# Mutating a minibinder against a bacterial MIP18 family-like domain-containing protein

Target sequence: MLQEKVRDALRTVIDPEMGIDVVELGLVYGIEVAPDNAVAVRMTMTSPACPLGEFLRESAECAIRDAVPEAPAVDVALVFEPPWTSDRISETARRQLGWPEA

Starting minibinder: GPELEAYLRMLKDYIELQIRFNMRKFGEAAGVTDEEVRRMIEAVENAPFRSEADALELHRRIVRRFMRRR

A model of the two together, with the target as the first chain:
């Protein structure tokens, strides 16, 4: 349940290159909720050279804090292993982009 | 300097992209009007950002507006 609220908050965070939210692009590598409701997210970028990475990381934290006020702590980490590939894009987003199914 | 100015312009462009995305996805449920979107974009364009923190605060307020129901 809390993981779903966190995931939904992350849907407000848009990748600037693709114009699609980070969840549908497969940029969210993990969502962990501790017993005390502390939230940790591992998120990546489509490119490690993206100049907006830190802004997006902070935006994701804000969105989660606003959606899950009961979380005593929220941490979104940018990770680059494994490197993101387009195989991670959701079926829904692939249809919207007109891409073949993986 | 000019590098900071370019970065802040990039942040404004991103926030405007986010406004348009949010209007498309959440605008009807939130009761956001086209006039409200125009005012948001104007506020972003006219914002005297001096740091990333200023941009983050404005962006957070805009996202919150789209997450309200009616």

Every structure described here, like every gain, loss or tie, is a computational estimate rather than a measurement.

## Round 1: Y14A and F21P

The variant assessed here carries Y14A and F21P, and its predicted binding is far weaker than that of its parent, the starting design. In helix 1, binder Tyr14 hydrogen-bonds to the target's Ile14 backbone and nestles among Ile14, Pro16, Leu52, Phe55 and Leu56. Alanine reaches only Pro16 and Phe55. Binder Pro21 still meets target Ile14, but proline may distort the helix. The pose shifts, and either mutation could be responsible.

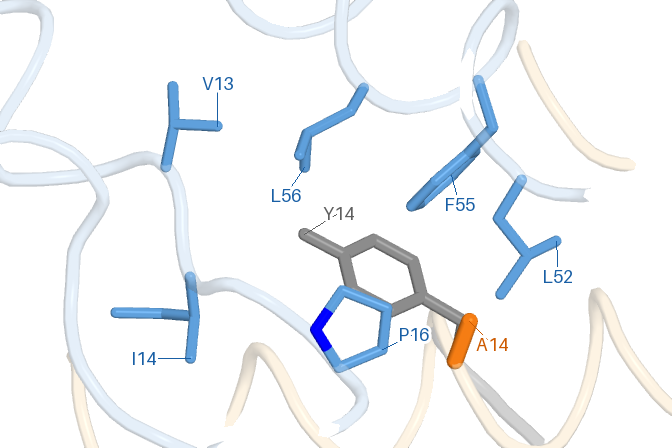
Y14A near target Ile14, Pro16 and Phe55, with the old side chain gray, the new one orange and target residues blue. Dashes in these pictures mark polar contacts in a single prediction; the description keeps to bonds found in a majority of the models.

## Round 2: L11F

In short, L11F is a predicted setback. Leucine and phenylalanine at this helix 1 position both lie against target Leu52 and Phe55, so the contacts don't explain it. Perhaps the rigid ring fits less comfortably.

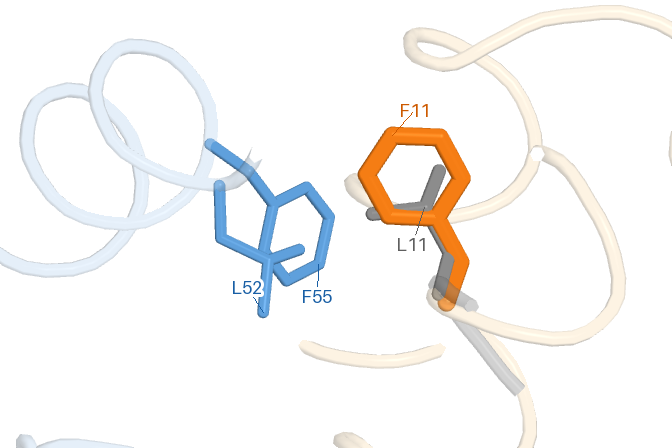
L11F beside target Leu52 and Phe55.

## Round 3: R64K

So, R64K versus the parent: the variant is predicted to bind more weakly. Binder Arg64, in helix 3, forms a salt bridge with target Asp66. Lysine still touches Asp66 but loses the bridge, suggesting that arginine's reach and broad guanidinium group matter beyond charge alone.

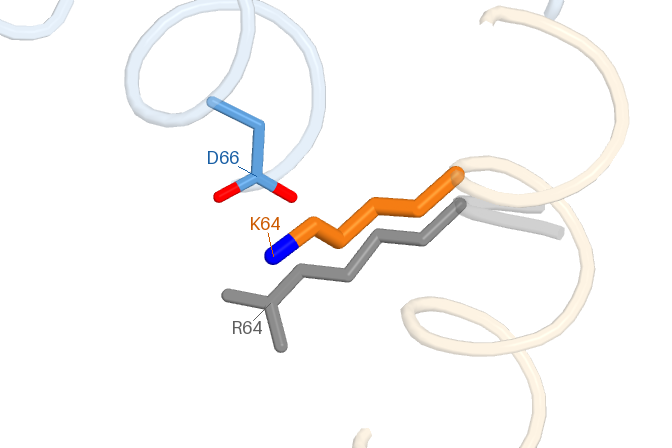
R64K with target Asp66.

## Round 4: Y14L

What Y14L produces is far weaker computed binding. Leucine preserves the packing against target Pro16, Leu52, Phe55 and Leu56, but gives up Ile14, backbone hydrogen bond included. Hydrophobicity alone seems insufficient where tyrosine offers both a ring and a hydroxyl.

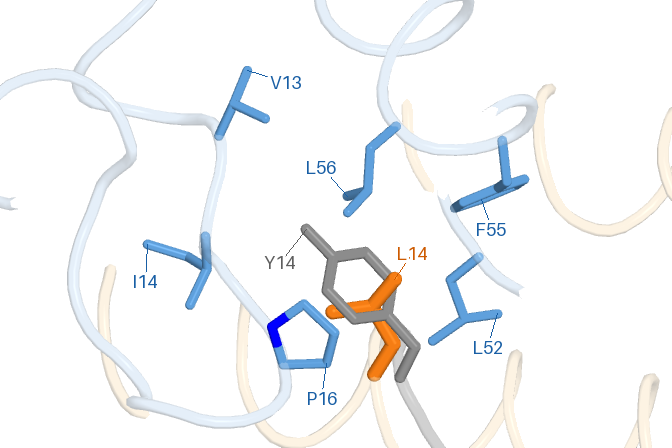
Y14L among target Ile14, Pro16, Leu52, Phe55 and Leu56.

## Round 5: Y7S and L56G

Were the binder to take on Y7S and L56G, we would expect a large loss of binding. Binder Tyr7 only grazes the target, whereas binder Leu56 rests on target Phe55, Glu58, Ser59 and Cys62. The variant cannot be placed reliably. Glycine probably removes that packing and loosens helix 3, though Y7S may contribute.

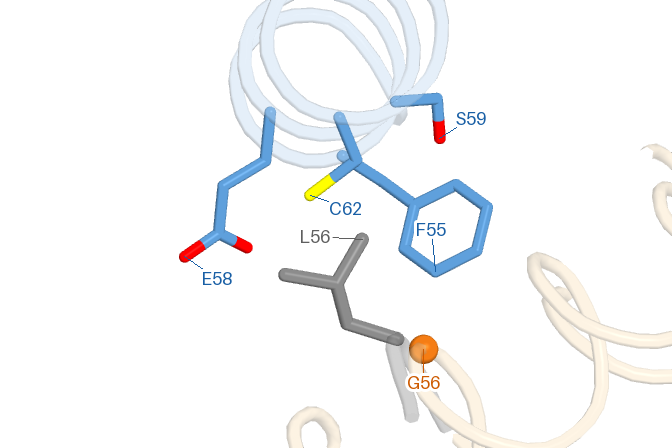
L56G with target Phe55, Glu58, Ser59 and Cys62.

## Round 6: M10Y

The modeled complex suggests that M10Y loosens binding. Tyrosine keeps methionine's contacts with target Pro51 and Leu52, but farther along helix 1, binder Leu17 leaves target Pro16. A flexible side chain may settle against this loop more easily.

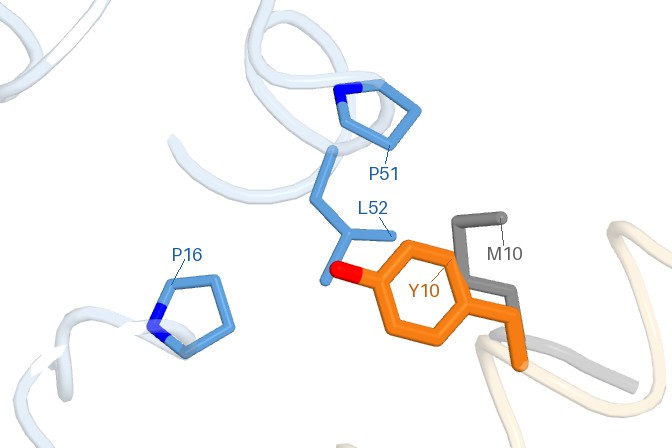
M10Y near target Pro16, Pro51 and Leu52.

## Round 7: E52L

Here we assess E52L, whose predicted binding is weaker than the parent's. Binder Glu52, in helix 3, sits near the like-charged target Glu58 but hydrogen-bonds to the backbone of target Phe55. Leucine removes the repulsion and still touches Phe55, yet the hydrogen bond goes, and binder Leu56 slips off target Cys62. Those losses apparently outweigh the relief.

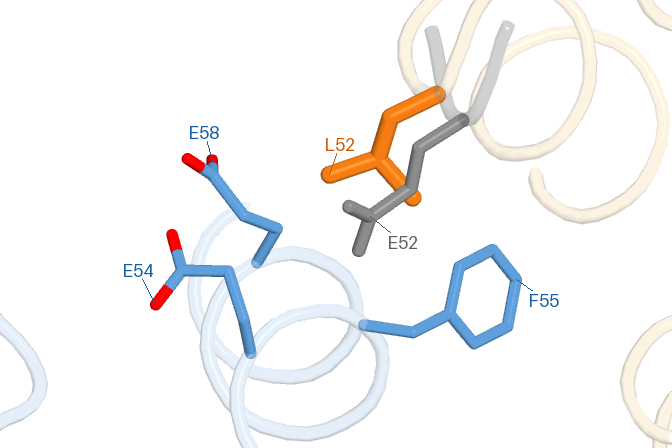
E52L beside target Glu54, Phe55 and Glu58.

## Round 8: F26E

F26E comes out as a computed setback. Binder Phe26, in helix 1, leans on target Thr12, while glutamate finds no lasting partner. Binder Met67 also trades Thr12 for target Ala67. The surface around Thr12 seems to prefer nonpolar cover.

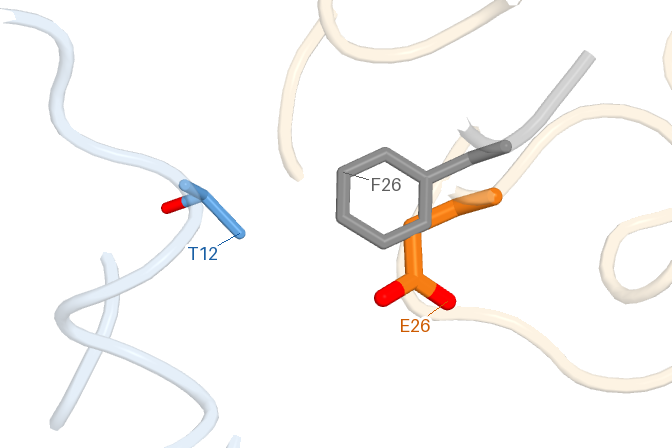
F26E with target Thr12.

## Round 9: M10I and E52L

Set against the parent, the M10I and E52L variant is predicted to bind more weakly. Binder Ile10 touches target Leu52 but misses Pro51, and E52L again forfeits the hydrogen bond to target Phe55. Since E52L loses ground by itself, the effect of M10I is unclear.

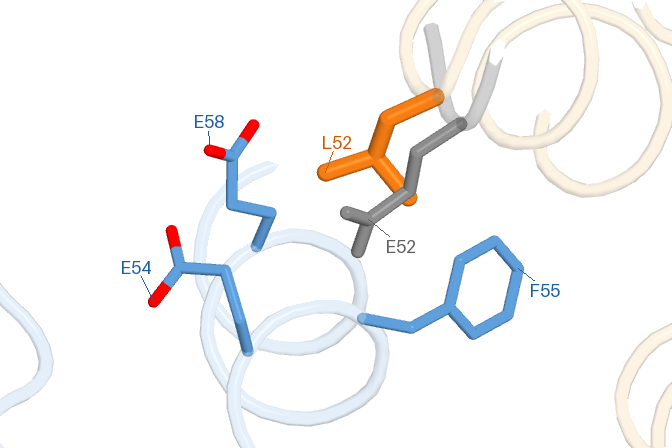
E52L in the double mutant, with target Glu54, Phe55 and Glu58.

## Round 10: N22L

What N22L produces is tighter predicted binding. Binder Asn22, in helix 1, merely brushes target Thr12, whereas leucine packs against it, plausibly using the threonine's methyl group. This agrees with the nonpolar preference suggested by F26E. N22L becomes part of the parent.

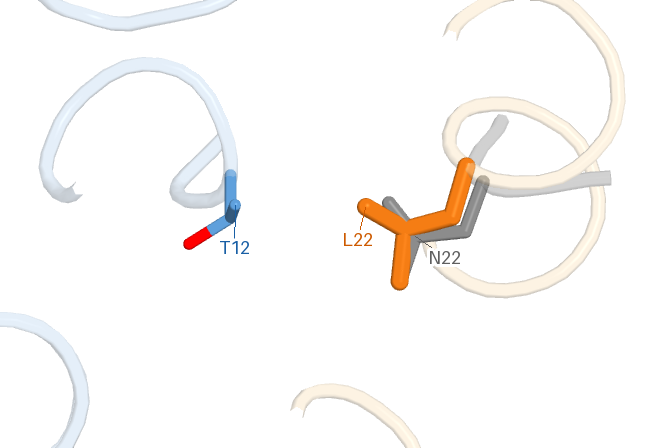
N22L beside target Thr12.

## Round 11: L11W and R60Y

Were the new parent to acquire L11W and R60Y, the expected result would be a large loss of binding. No dependable pose emerges. Tryptophan may crowd target Leu52 and Phe55, and tyrosine cannot reproduce binder Arg60's salt bridge with target Asp66, but we cannot apportion the damage.

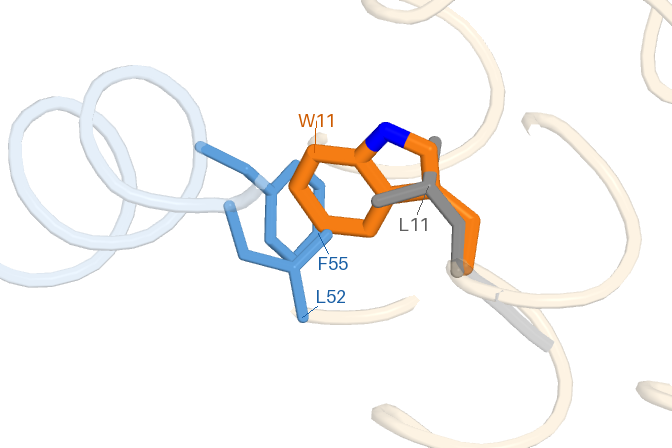
L11W laid onto the parent's pose, with target Leu52 and Phe55.

## Round 12: E52R

The modeled complex suggests that E52R tightens binding. Arginine lies along target Glu54, Phe55 and Glu58, and replaces the repulsion from Glu58 with a salt bridge. Binder Gln18 also gains a hydrogen bond to the target's Ile14 backbone, although binder Tyr7 and Phe21 shed some packing. Charge complementarity is the likeliest explanation, and E52R is carried forward.

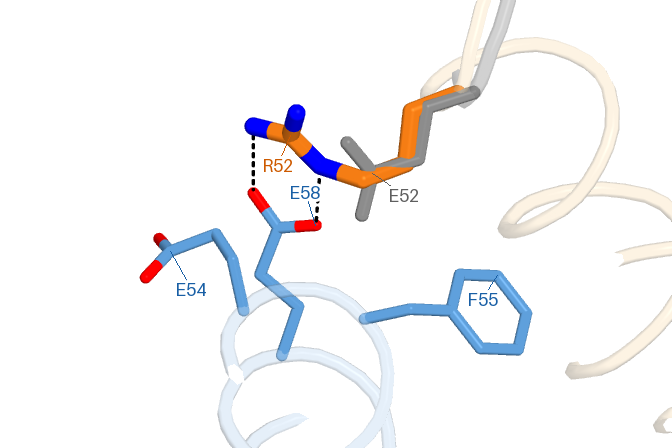
E52R with target Glu54, Phe55 and Glu58.

## Round 13: R60Q

The variant in question is R60Q, and its computed binding is on par with the parent's. Glutamine keeps this helix 3 position against target Cys62 but loses the salt bridge to Asp66. That bridge appears dispensable, perhaps because binder Arg64 also engages the aspartate. The parent keeps Arg60.

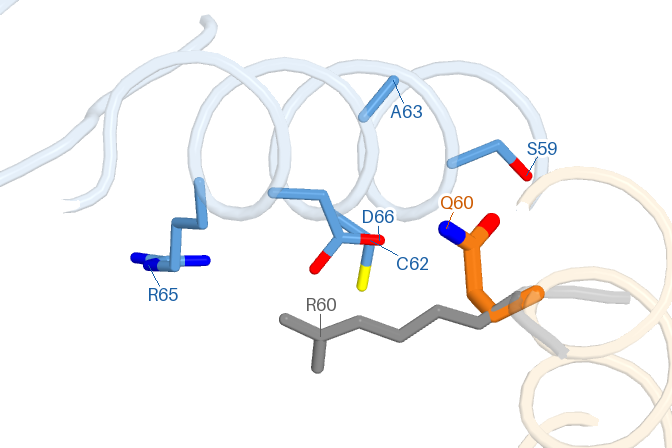
R60Q near target Cys62, Arg65 and Asp66.

## Round 14: H59L and R64H

Together, H59L and R64H amount to a predicted setback. Binder Leu59 touches target Phe55 as histidine does, but binder His64 loses hold of target Asp66. The missing salt bridge echoes R64K, although neither mutation is tested alone.

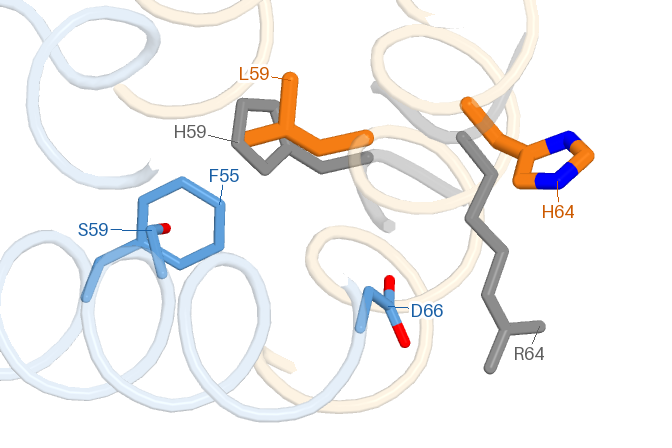
H59L and R64H with target Phe55, Ser59 and Asp66.

## Round 15: A30S and H59N

So, A30S with H59N versus the parent: the variant is predicted to bind more tightly. Binder position 30 has no persistent target contact before or after, and binder Asn59, like histidine, meets target Phe55. Elsewhere, binder Phe21 regains target Asp21, while binder Gln18 loses its hydrogen bond to target Ile14. These contacts don't explain the gain or single out either mutation. Both join the parent.

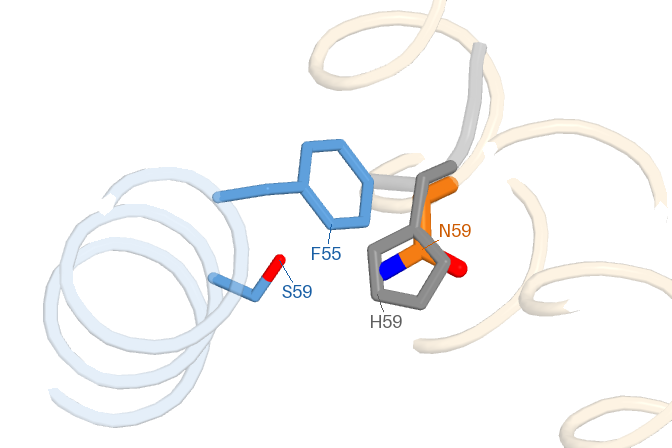
H59N beside target Phe55 and Ser59.

## Round 16: A55F

A55F produces essentially unaltered binding in the model. Binder Ala55, in helix 3, sits against target Phe55, which the new ring only skims. Extra bulk seems to buy nothing, and alanine stays.

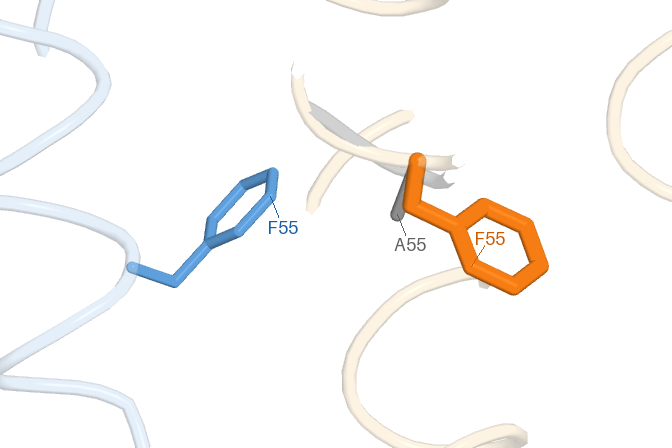
Binder mutation A55F with target Phe55.

## Round 17: Y7I and R52Y

If the binder took on Y7I and R52Y, we would expect a loss of binding. Binder Ile7 loses tyrosine's glancing contacts. Binder Tyr52 still covers target Glu54 and Phe55 but no longer engages Glu58. The lost salt bridge is a plausible cause, though Y7I cannot be excluded.

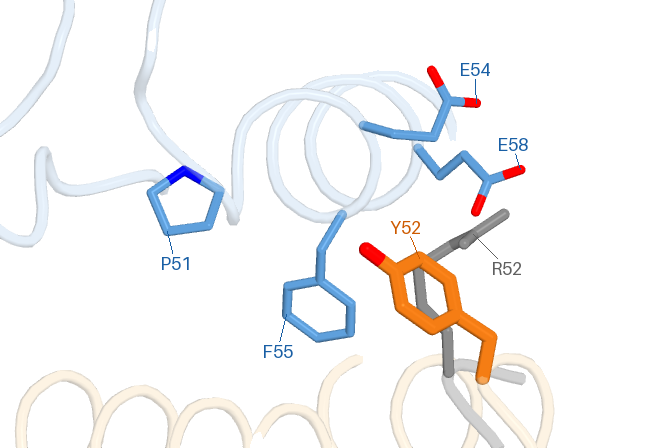
R52Y near target Pro51, Glu54, Phe55 and Glu58.

## Round 18: R52N

The modeled complex suggests that R52N leaves binding about the same. Asparagine loses target Glu54, keeps Phe55 and hydrogen-bonds to Glu58 in place of the salt bridge. A polar partner for Glu58 may therefore suffice even without a positive charge. The parent retains Arg52.

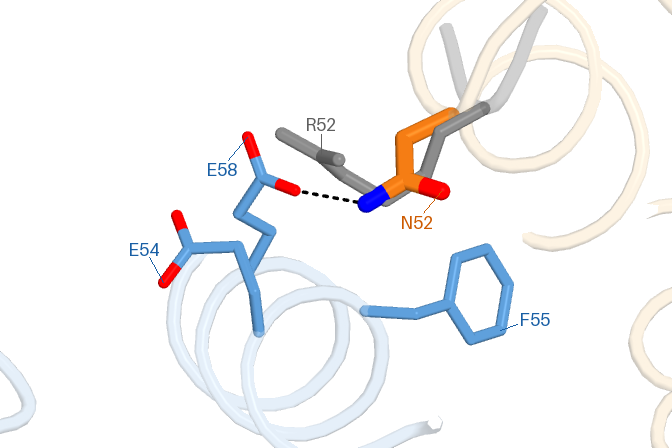
R52N beside target Glu54, Phe55 and Glu58.

## Round 19: R24M

Here we assess R24M, whose predicted binding roughly matches the parent's. Binder Arg24, in helix 1, scarcely reaches target Gly19, and methionine makes no stable contact. The position looks peripheral, and the mutation is not kept.

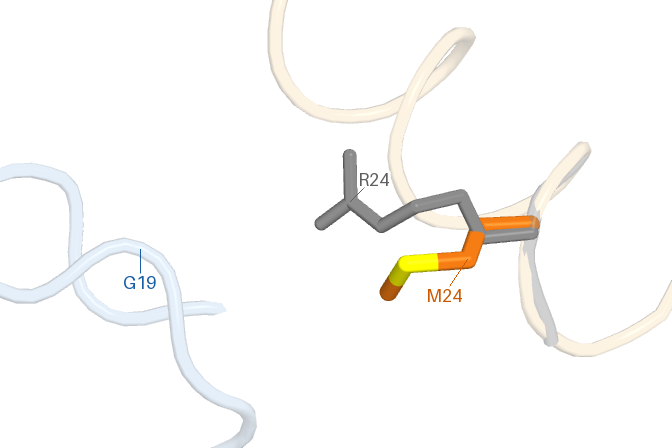
R24M with target Gly19.

## The design with N22L, A30S, E52R and H59N

The best design overall is the one from round 15: GPELEAYLRMLKDYIELQIRFLMRKFGEASGVTDEEVRRMIEAVENAPFRSRADALELNRRIVRRFMRRR

Its predicted binding is far better than the starting design's, and its interface is modeled with confidence.

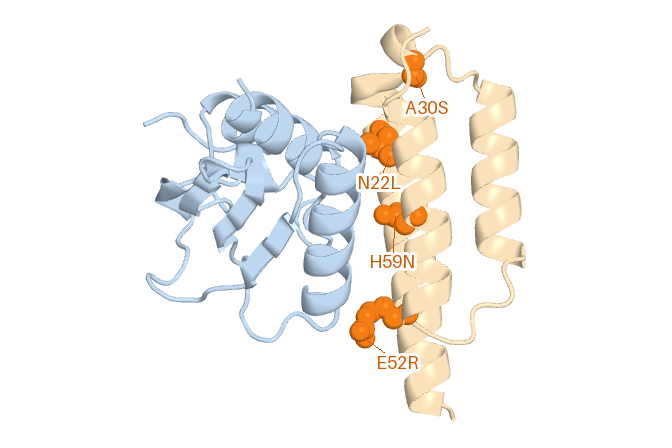
The final complex, with the target pale blue, the binder pale orange and the side chains changed by N22L, A30S, E52R and H59N as orange spheres.

## What this target wants from a binder

On binder helix 1, the predictions favor Tyr14, which combines hydrophobic packing with a hydrogen bond to the target's Ile14 backbone. They prefer binder Met10 and Leu11 to the aromatics tried against the target's Pro51, Leu52 and Phe55 patch, and they favor nonpolar binder Leu22 and Phe26 over target Thr12. Binder Gln18 and Lys25 add polar contacts whose importance is untested.

On helix 3, they favor partners for the target's acids: arginine or asparagine at binder position 52 for Glu58, and arginine at 64 for Asp66. Binder Leu56 provides packing between them, and Asn59 is favored alongside Ser30, though the evidence for these comes only from paired mutations. Binder positions 24, 55 and 60 each tolerate a substitution.

The predictions argue against shrinking binder Tyr14, putting an acid at 26, placing leucine at 52 or giving up the salt bridge at 64. Proline or glycine within the interface helices also looks risky, although neither is tested alone.